A minibinder against a C40 family peptidase

Target, from a Saprospiraceae bacterium: MSGKNIYIMLIAVGLFLTSCSAPKKTAYHKPGNKSNTYKKPTPNSTPKNYERSEVGSRNADGYLKADGITDNKKLSSVVNEWLGVPHRMGGKDKSGIDCSGFTSVVLRSVYHKEIVGSSADMANKAKEINKSQLHEGDLVFFKIGSTRVSHVGVYLSNGYFAHATLKKGVLISSLSEPYYEKYYSGSGRIM

Starting binder: MSDEEEDELLYKLEEKIQDIEDKIRQEIKKNGGNFTEEDKKKIEEMLQEMREIYEKIIKIASKSQ

Structure prediction before any mutation:
């Protein structure tokens, strides 16, 4: 098989992977309002997240908006534009995006910084910082199901970060949630 | 399976896909684009493995919604 044929096969696999998530409706039944539980008081949502959702900054689909979290209008505009976009491995557009792809979009669009590669690659390239030193636009890293970094998000403010999640797409979460506390593995700054 | 265990599995499966993609890229780079029939068969088997893993990811992700 020539290199051209291998390239065609790799493109076909990529297209197959990228198209499968959209037809399955992984946002199931009511993708925006029901899949976003930041307003609902549940034991797993933590009382702090419930309190913060009372600031009334949610879009029509119920996703927490960045406007009351960050004063940077460009950052909030970019994050809000992507809310609810479904996850797709290797995805880079509004039909689907993954965690490192979303991070790249934010850093390029808001901070004019180019970073590419996996979440693990980003963790290796970033200047390591302590969680207490996080500023807007810094990266937060997680080891979920792996001994190496497998997830990344963009820090906003007050423990909130934006990321592309496997099941709910792009949304804003808190580092104080027990799930993200458990898997947190570091923070980084792209210089 | 709990939601947390499911997430860990999904991330692990994505990591396997990434590792297979890296192996395919190494195989292409090693051969310089001149593939034997054995080389093509090896790559096709790796692509099929990736497809099977992706199908598993989709099933898991769609059930949890």
């Amino acid at each position: 098989m020539s290199g051209k044929n291998i390239y065609i096969m790799l493109i076909a696999v990529g297209l197959f992977l990228t198209s499968c998530s959209a037809p399955k409706k992984t946002a199931y039944h009511k993708p925006g309002n029901k899949s976003n539980t930041y307003k609902k008081p549940t034991p797993n949502s933590t009382p702090k997240n419930y309190e913060r959702s009372e600031v009334g900054s949610r879009n029509a689909d119920g996703y927490l908006k960045a406007d009351g979290i960050t004063d940077n209008k460009k950052l909030s505009s970019v994050v809000n534009e992507w809310l609810g976009v479904p996850h797709r491995m290797g995805g880079k557009d509004k039909s689907g995006i993954d965690c490192s792809g979303f991070t790249s979009v934010v850093l390029r669009s808001v901070y004019h910084k180019e970073i590419v590669g996996s979440s693990a690659d980003m963790a290796n390239k970033a200047k390591e910082i302590n969680k207490s030193q996080l500023h807007e636009g810094d990266l937060v890293f997680f080891k979920i199901g792996s001994t190496r970094v497998s997830h990344v998000g963009v820090y906003l403010s007050n423990g909130y970060f934006a990321h592309a999640t496997l099941k709910k797409g792009v949304l804003i979460s808190s580092l104080s949630e027990p799930y993200y506390e458990k898997y947190y593995s570091g923070s980084g700054r792209i210089m | 399976m709990s939601d947390e265990e499911e997430d860990e599995l999904l991330y692990k499966l994505e990591e396997k896909i990434q590792d297979i993609e890296d192996k395919i890229r190494q195989e292409i780079k090693k051969n310089g684009g001149n593939f034997t029939e054995e080389d093509k068969k090896k790559i096709e088997e790796m692509l099929q493995e990736m497809r099977e893993i992706y199908e598993k990811i989709i099933k898991i992700a769609s059930k949890s919604q």

The binder has two helices. The first lies across target Met89, Ile144 to His151, Leu166, Lys167 and Tyr179; the second follows the target's hydrophobic N-terminal stretch. Every structure and binding verdict here comes from prediction rather than measurement. Each round alters the parent, the best design so far. Substituted residues are the binder's, and those they touch are the target's.

Problem. Glu15 hydrogen-bonds to target Ser146 and forms a salt bridge with Arg148; Glu55 has no steady partner. Do p.Glu15Asp and p.Glu55Tyr reduce affinity?

Solution. Yes, predicted affinity decreases. Asp15 keeps both partners and Tyr55 finds none, but the binder shifts, losing packing elsewhere. Perhaps the shorter acid pulls the helix out of place.

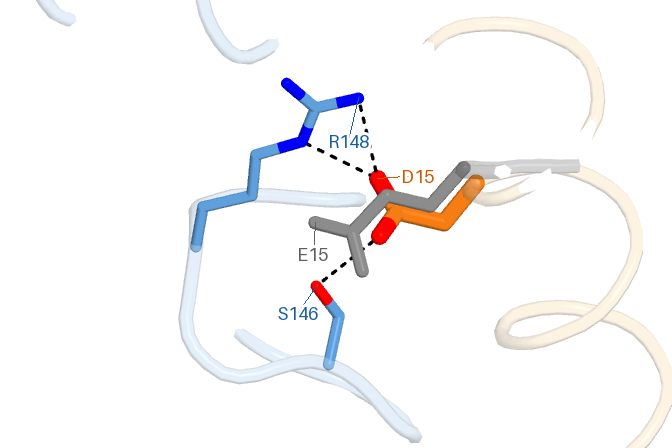
Binder p.Glu15Asp by target Ser146 and Arg148, with the old side chain gray, the new orange and target residues blue. Each close-up shows one of several predicted models, with close polar atoms joined by dashes; the text goes by what most predictions agree on, which may be fewer bonds.

Problem. Glu21 has no steady partner. Would one anticipate weaker binding from p.Glu21Gln?

Solution. No, better binding is expected, and this becomes the parent. The binder shifts, and Gln21 only grazes target Leu17. The contacts explain little, though a neutral amide may suit these hydrophobic surroundings.

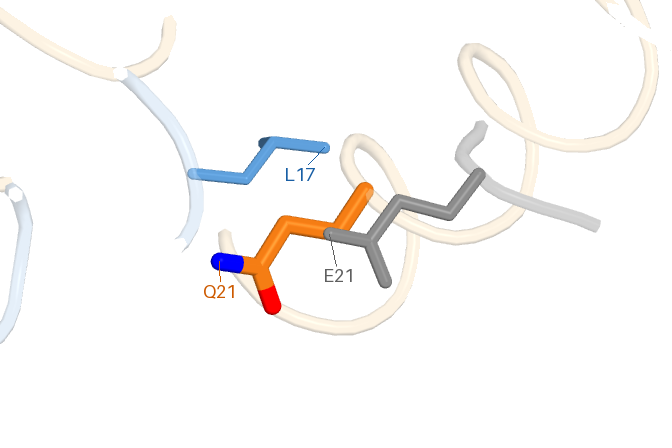
Binder p.Glu21Gln by target Leu17.

Problem. Tyr11 packs against target Ile144, Ser150, His151 and Leu166, hydrogen-bonding to His151; Glu15 holds Ser146 and Arg148. Say whether p.Tyr11Ser with p.Glu15Lys hurts or helps.

Solution. The pair hurts predicted binding badly, leaving no reliable placement. Serine may leave a hollow, and lysine may repel Arg148.

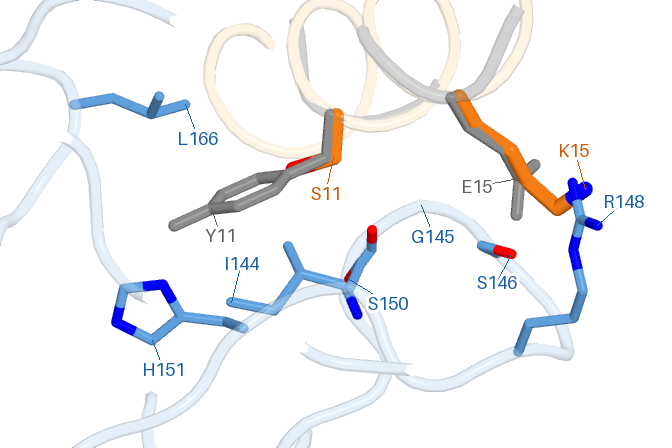
Binder p.Tyr11Ser and p.Glu15Lys, overlaid on the parent's pose, by target Ile144, Arg148 and His151.

Problem. At those same contacts, is a variant with p.Tyr11Phe and p.Glu15Asn worse at binding?

Solution. Yes, far worse in the model, again with no trustworthy arrangement. Phenylalanine lacks the hydroxyl for hydrogen bonding, and asparagine lacks the charge; either loss could matter.

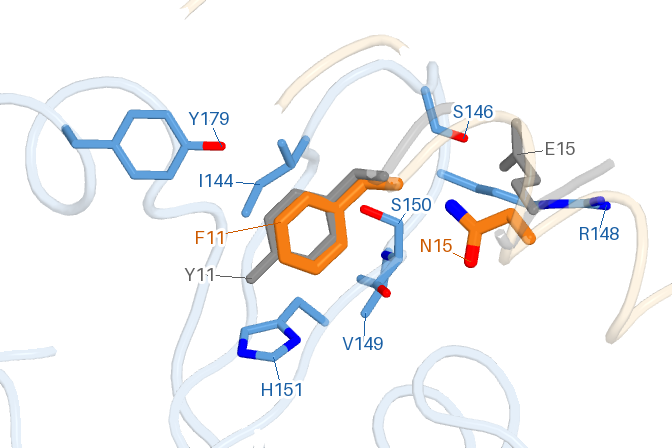
Binder p.Tyr11Phe and p.Glu15Asn by target Ile144, Arg148 and His151.

Problem. Glu8 touches target Gly145 and Tyr183, Tyr11 sits against His151, Glu14 meets Tyr28 and Met89, and Ala61 brushes Tyr28. Do p.Glu8Val, p.Tyr11His, p.Glu14Tyr and p.Ala61Tyr improve binding?

Solution. Yes, predicted binding rises, and all four carry forward. In a shifted pose, Val8 meets Tyr179 and Tyr183, while His11 keeps Ile144, His151 and Leu166. Tyr14 covers His87, Met89 and Leu166, and Tyr61 covers Ala22, Pro23, Leu166 and Lys167; both tyrosines hydrogen-bond to target backbone. Added nonpolar packing plausibly helps, but no substitution can take sole credit.

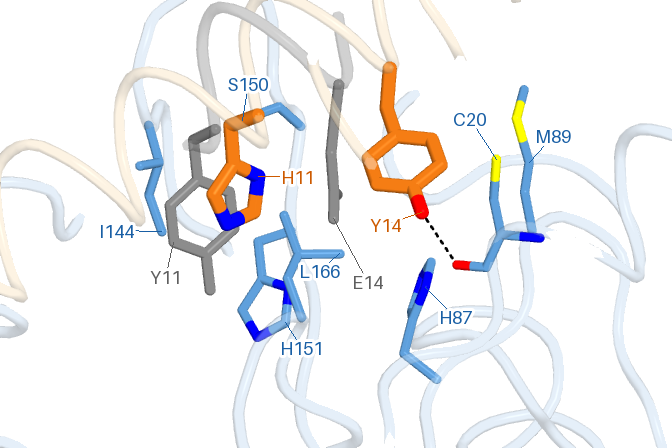
Binder p.Tyr11His and p.Glu14Tyr by target His87, Met89, His151 and Leu166.

Problem. Ile17 rests on target Met89. Does p.Ile17Val reduce affinity?

Solution. No, computed affinity seems steady, and the parent stays. Valine still reaches Met89, so the extra carbon appears dispensable.

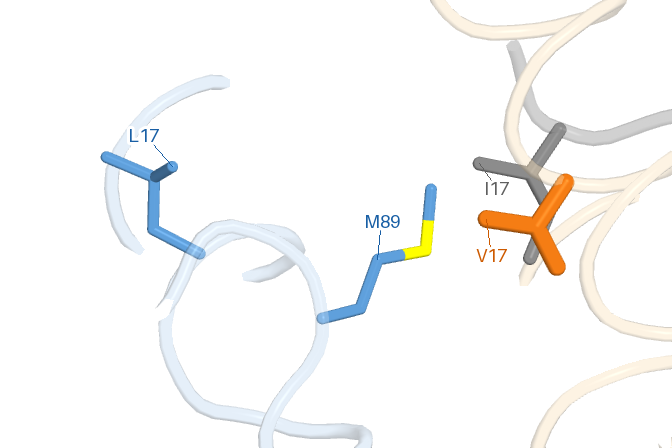
Binder p.Ile17Val by target Leu17 and Met89.

Problem. Asp3 pairs with target Lys167, Lys40 has no steady partner, Tyr54 lies on Phe16 and Cys20, and Tyr61 covers Leu166 and its surroundings. Would one anticipate weaker binding from p.Asp3Thr, p.Lys40Asp, p.Tyr54Arg and p.Tyr61Arg?

Solution. Yes, much weaker binding is predicted. Thr3 hardly reaches Lys167, Asp40 and Arg54 lack steady contacts, and Arg61 keeps only the hydrogen bond to Leu166's backbone. Losing both the salt bridge and aromatic packing probably costs dearly.

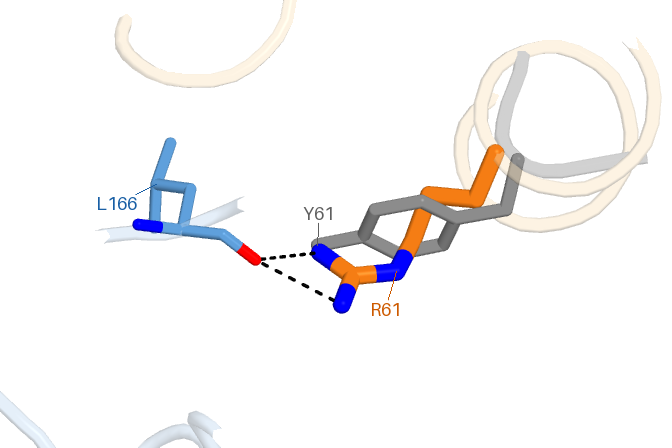
Binder p.Tyr61Arg by target Leu166, with the parent overlaid on the new pose.

Problem. Glu6 pairs with target Lys167, and Tyr14 covers His87, Met89 and Leu166. Say whether p.Glu6Met with p.Tyr14Lys hurts or helps.

Solution. Modelled binding suffers greatly. Met6 touches Lys167 without a salt bridge. The binder moves, and Lys14 keeps Met89 and bonds to Ser150's backbone but abandons His87 and Leu166. A slender, charged chain likely replaces the ring poorly.

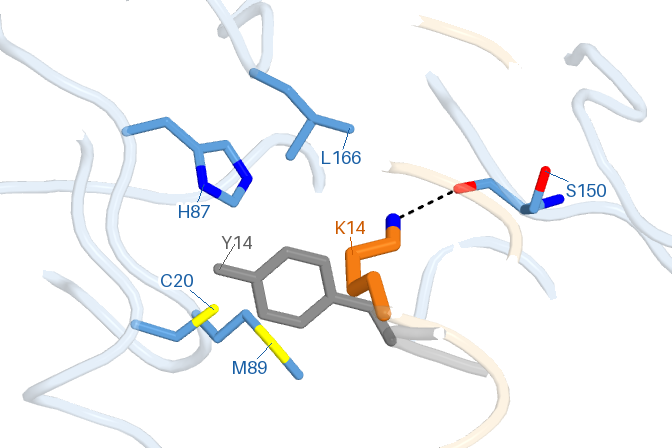
Binder p.Tyr14Lys by target His87, Met89, Ser150 and Leu166.

Problem. Gln18 touches target Met89. Is p.Gln18Glu worse at binding?

Solution. No, the predictions are comparable, so the parent stays. Similarly shaped glutamate keeps the contact, apparently regardless of charge.

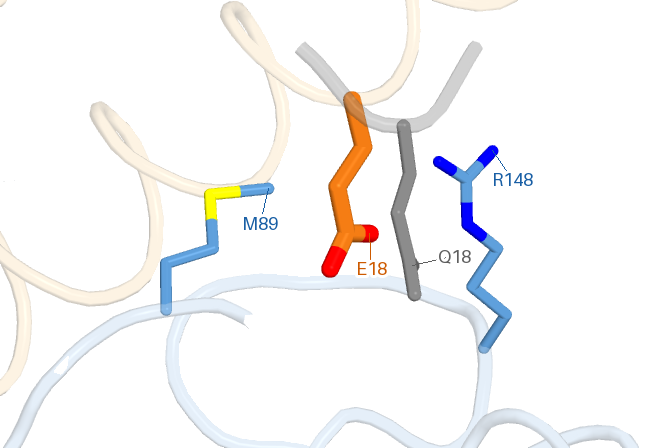
Binder p.Gln18Glu by target Met89 and Arg148.

Problem. Phe35, in the binder's loop, has no steady partner in this parent. Does p.Phe35Pro improve binding?

Solution. No, predicted binding stays about the same, and the parent is kept. Proline also finds no partner, so little seems at stake.

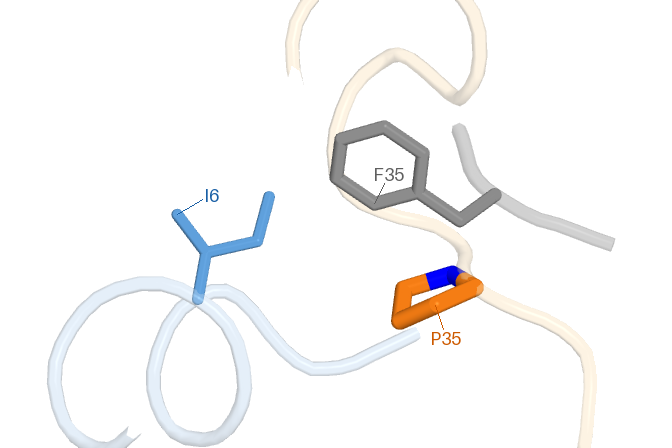
Binder p.Phe35Pro near target Ile6.

Problem. Glu4 touches target Tyr179, and His11 nestles among Ile144, His151 and Leu166. Do p.Glu4Met and p.His11Leu reduce affinity?

Solution. Yes, predicted affinity falls sharply, and no dependable pose emerges. Position 11 may need a ring with a polar group, which serine, phenylalanine and leucine all lack, though none is tested alone.

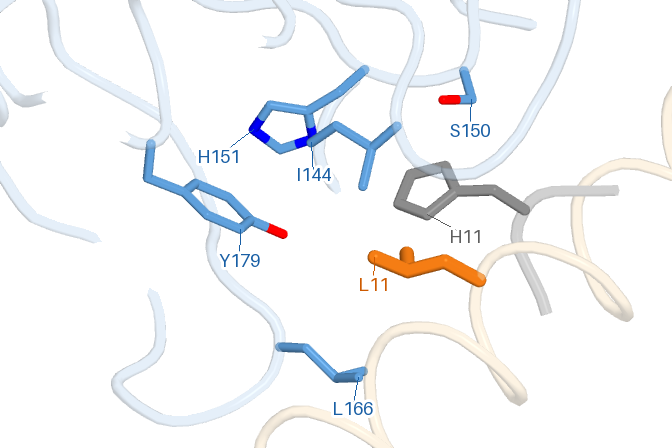
Binder p.His11Leu by target Ile144, His151 and Leu166.

Problem. Leu10 packs against target Leu166 and Lys167, and Tyr54 against Phe16 and Cys20. Would one anticipate weaker binding from p.Leu10His and p.Tyr54Ile?

Solution. Yes, far weaker binding is expected. His10 keeps only Leu166, and Ile54 only Phe16. The binder shifts and His11 leaves His151 and Leu166, suggesting the damage spreads into the central pocket.

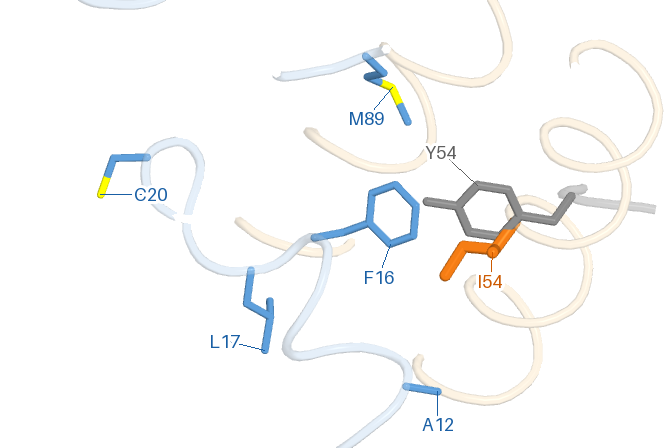
Binder p.Tyr54Ile by target Phe16 and Cys20.

Problem. Val8 touches target Tyr179 and Tyr183, Leu10 touches Leu166 and Lys167, and Lys40 and Glu44 lack steady partners. Say whether p.Val8Ala, p.Leu10Arg, p.Lys40Arg and p.Glu44Gln hurt or help.

Solution. Together they hurt predicted binding severely, and the binder's placement is uncertain. Alanine offers less packing surface, and Arg10 may repel Lys167.

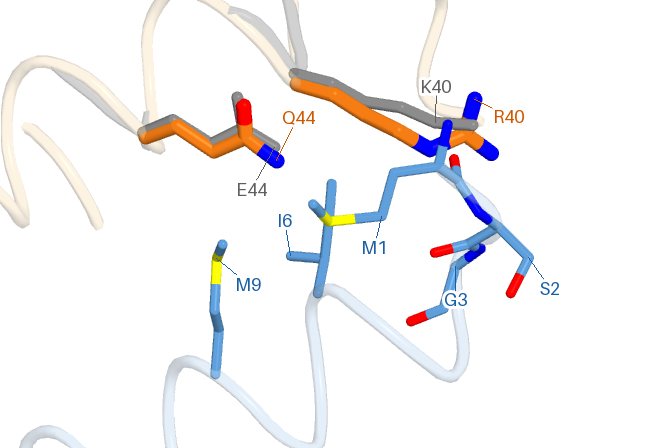
Binder p.Lys40Arg and p.Glu44Gln, overlaid on the parent's pose, by target Met1, Ile6 and Met9.

Problem. Asp19 forms a salt bridge with target Arg148. Is p.Asp19His worse at binding?

Solution. No, modelled binding is comparable, and the parent remains. His19 has no steady partner. The bridge may be worth little, or new packing against target Ile11 and Gly14 may compensate.

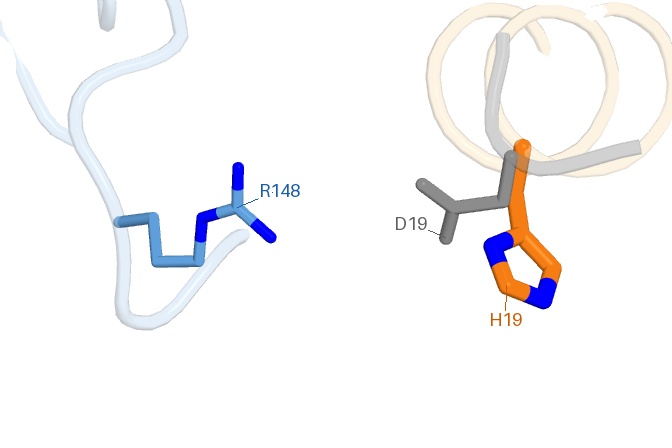
Binder p.Asp19His by target Arg148.

Problem. Glu15 still holds target Ser146 and Arg148, and Tyr54 lies on Phe16 and Cys20. Do p.Glu15Met and p.Tyr54Trp improve binding?

Solution. Yes, predicted binding goes up, and both carry forward. Met15 packs along Ser146, Arg148 and Ser150, while Trp54 merely skims Thr18 and Cys20. Elsewhere, binder Val8 gains Ile144 and binder Glu4 hydrogen-bonds to Tyr183. A long side chain without positive charge may matter more at 15 than the salt bridge, but the two effects cannot be separated.

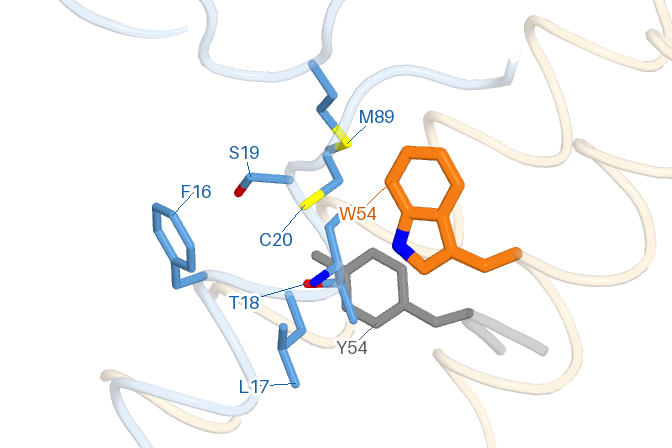
Binder p.Tyr54Trp by target Phe16, Thr18 and Cys20.

Problem. Asp3 pairs with target Lys167, His11 sits against His151, Tyr14 covers His87, Met89 and Leu166, and Ile17 touches Met89. Do p.Asp3Tyr, p.His11Trp, p.Tyr14His and p.Ile17Phe reduce affinity?

Solution. Yes, computed affinity decreases. Trp11 adds Ser150 and Phe17 adds Phe16 and Cys20, but Tyr3 forfeits the salt bridge and His14 loses His87. The bulkier rings may force the accompanying shift in pose.

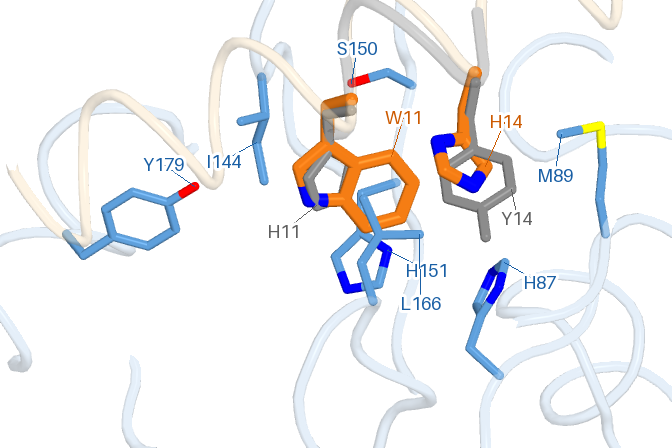
Binder p.His11Trp and p.Tyr14His by target His87, Met89, His151 and Leu166.

The best design is therefore the parent that gained Met15 and Trp54. It is predicted to bind far better than the start, with a confidently modelled interface.

Final binder: MSDEEEDVLLHKLYMKIQDIQDKIRQEIKKNGGNFTEEDKKKIEEMLQEMREIWEKIIKIYSKSQ

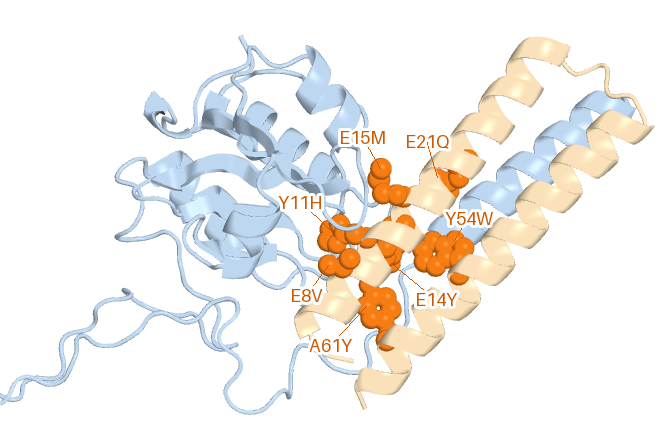
The final complex, with the target pale blue, the binder pale orange and side chains that differ from the start as orange spheres.

What does this target want? The predictions favor nonpolar packing along the binder's first helix, edged with acids, though most evidence comes from combined substitutions. They favor histidine or tyrosine at binder position 11 against target His151; Leu10, Tyr14 and Tyr61 around target Leu166; Val8 against target Tyr179 and Tyr183; and methionine at 15 along target Arg148. They also favor acids at 3 and 6 facing target Lys167, neutral glutamine at 21, and a large aromatic at 54. Positions 17, 18, 19 and 35 tolerate the single changes tried. The models argue against positive charge at 10, 14, 15, 54 or 61, shortening the side chain at 15, and giving up the polar ring at 11.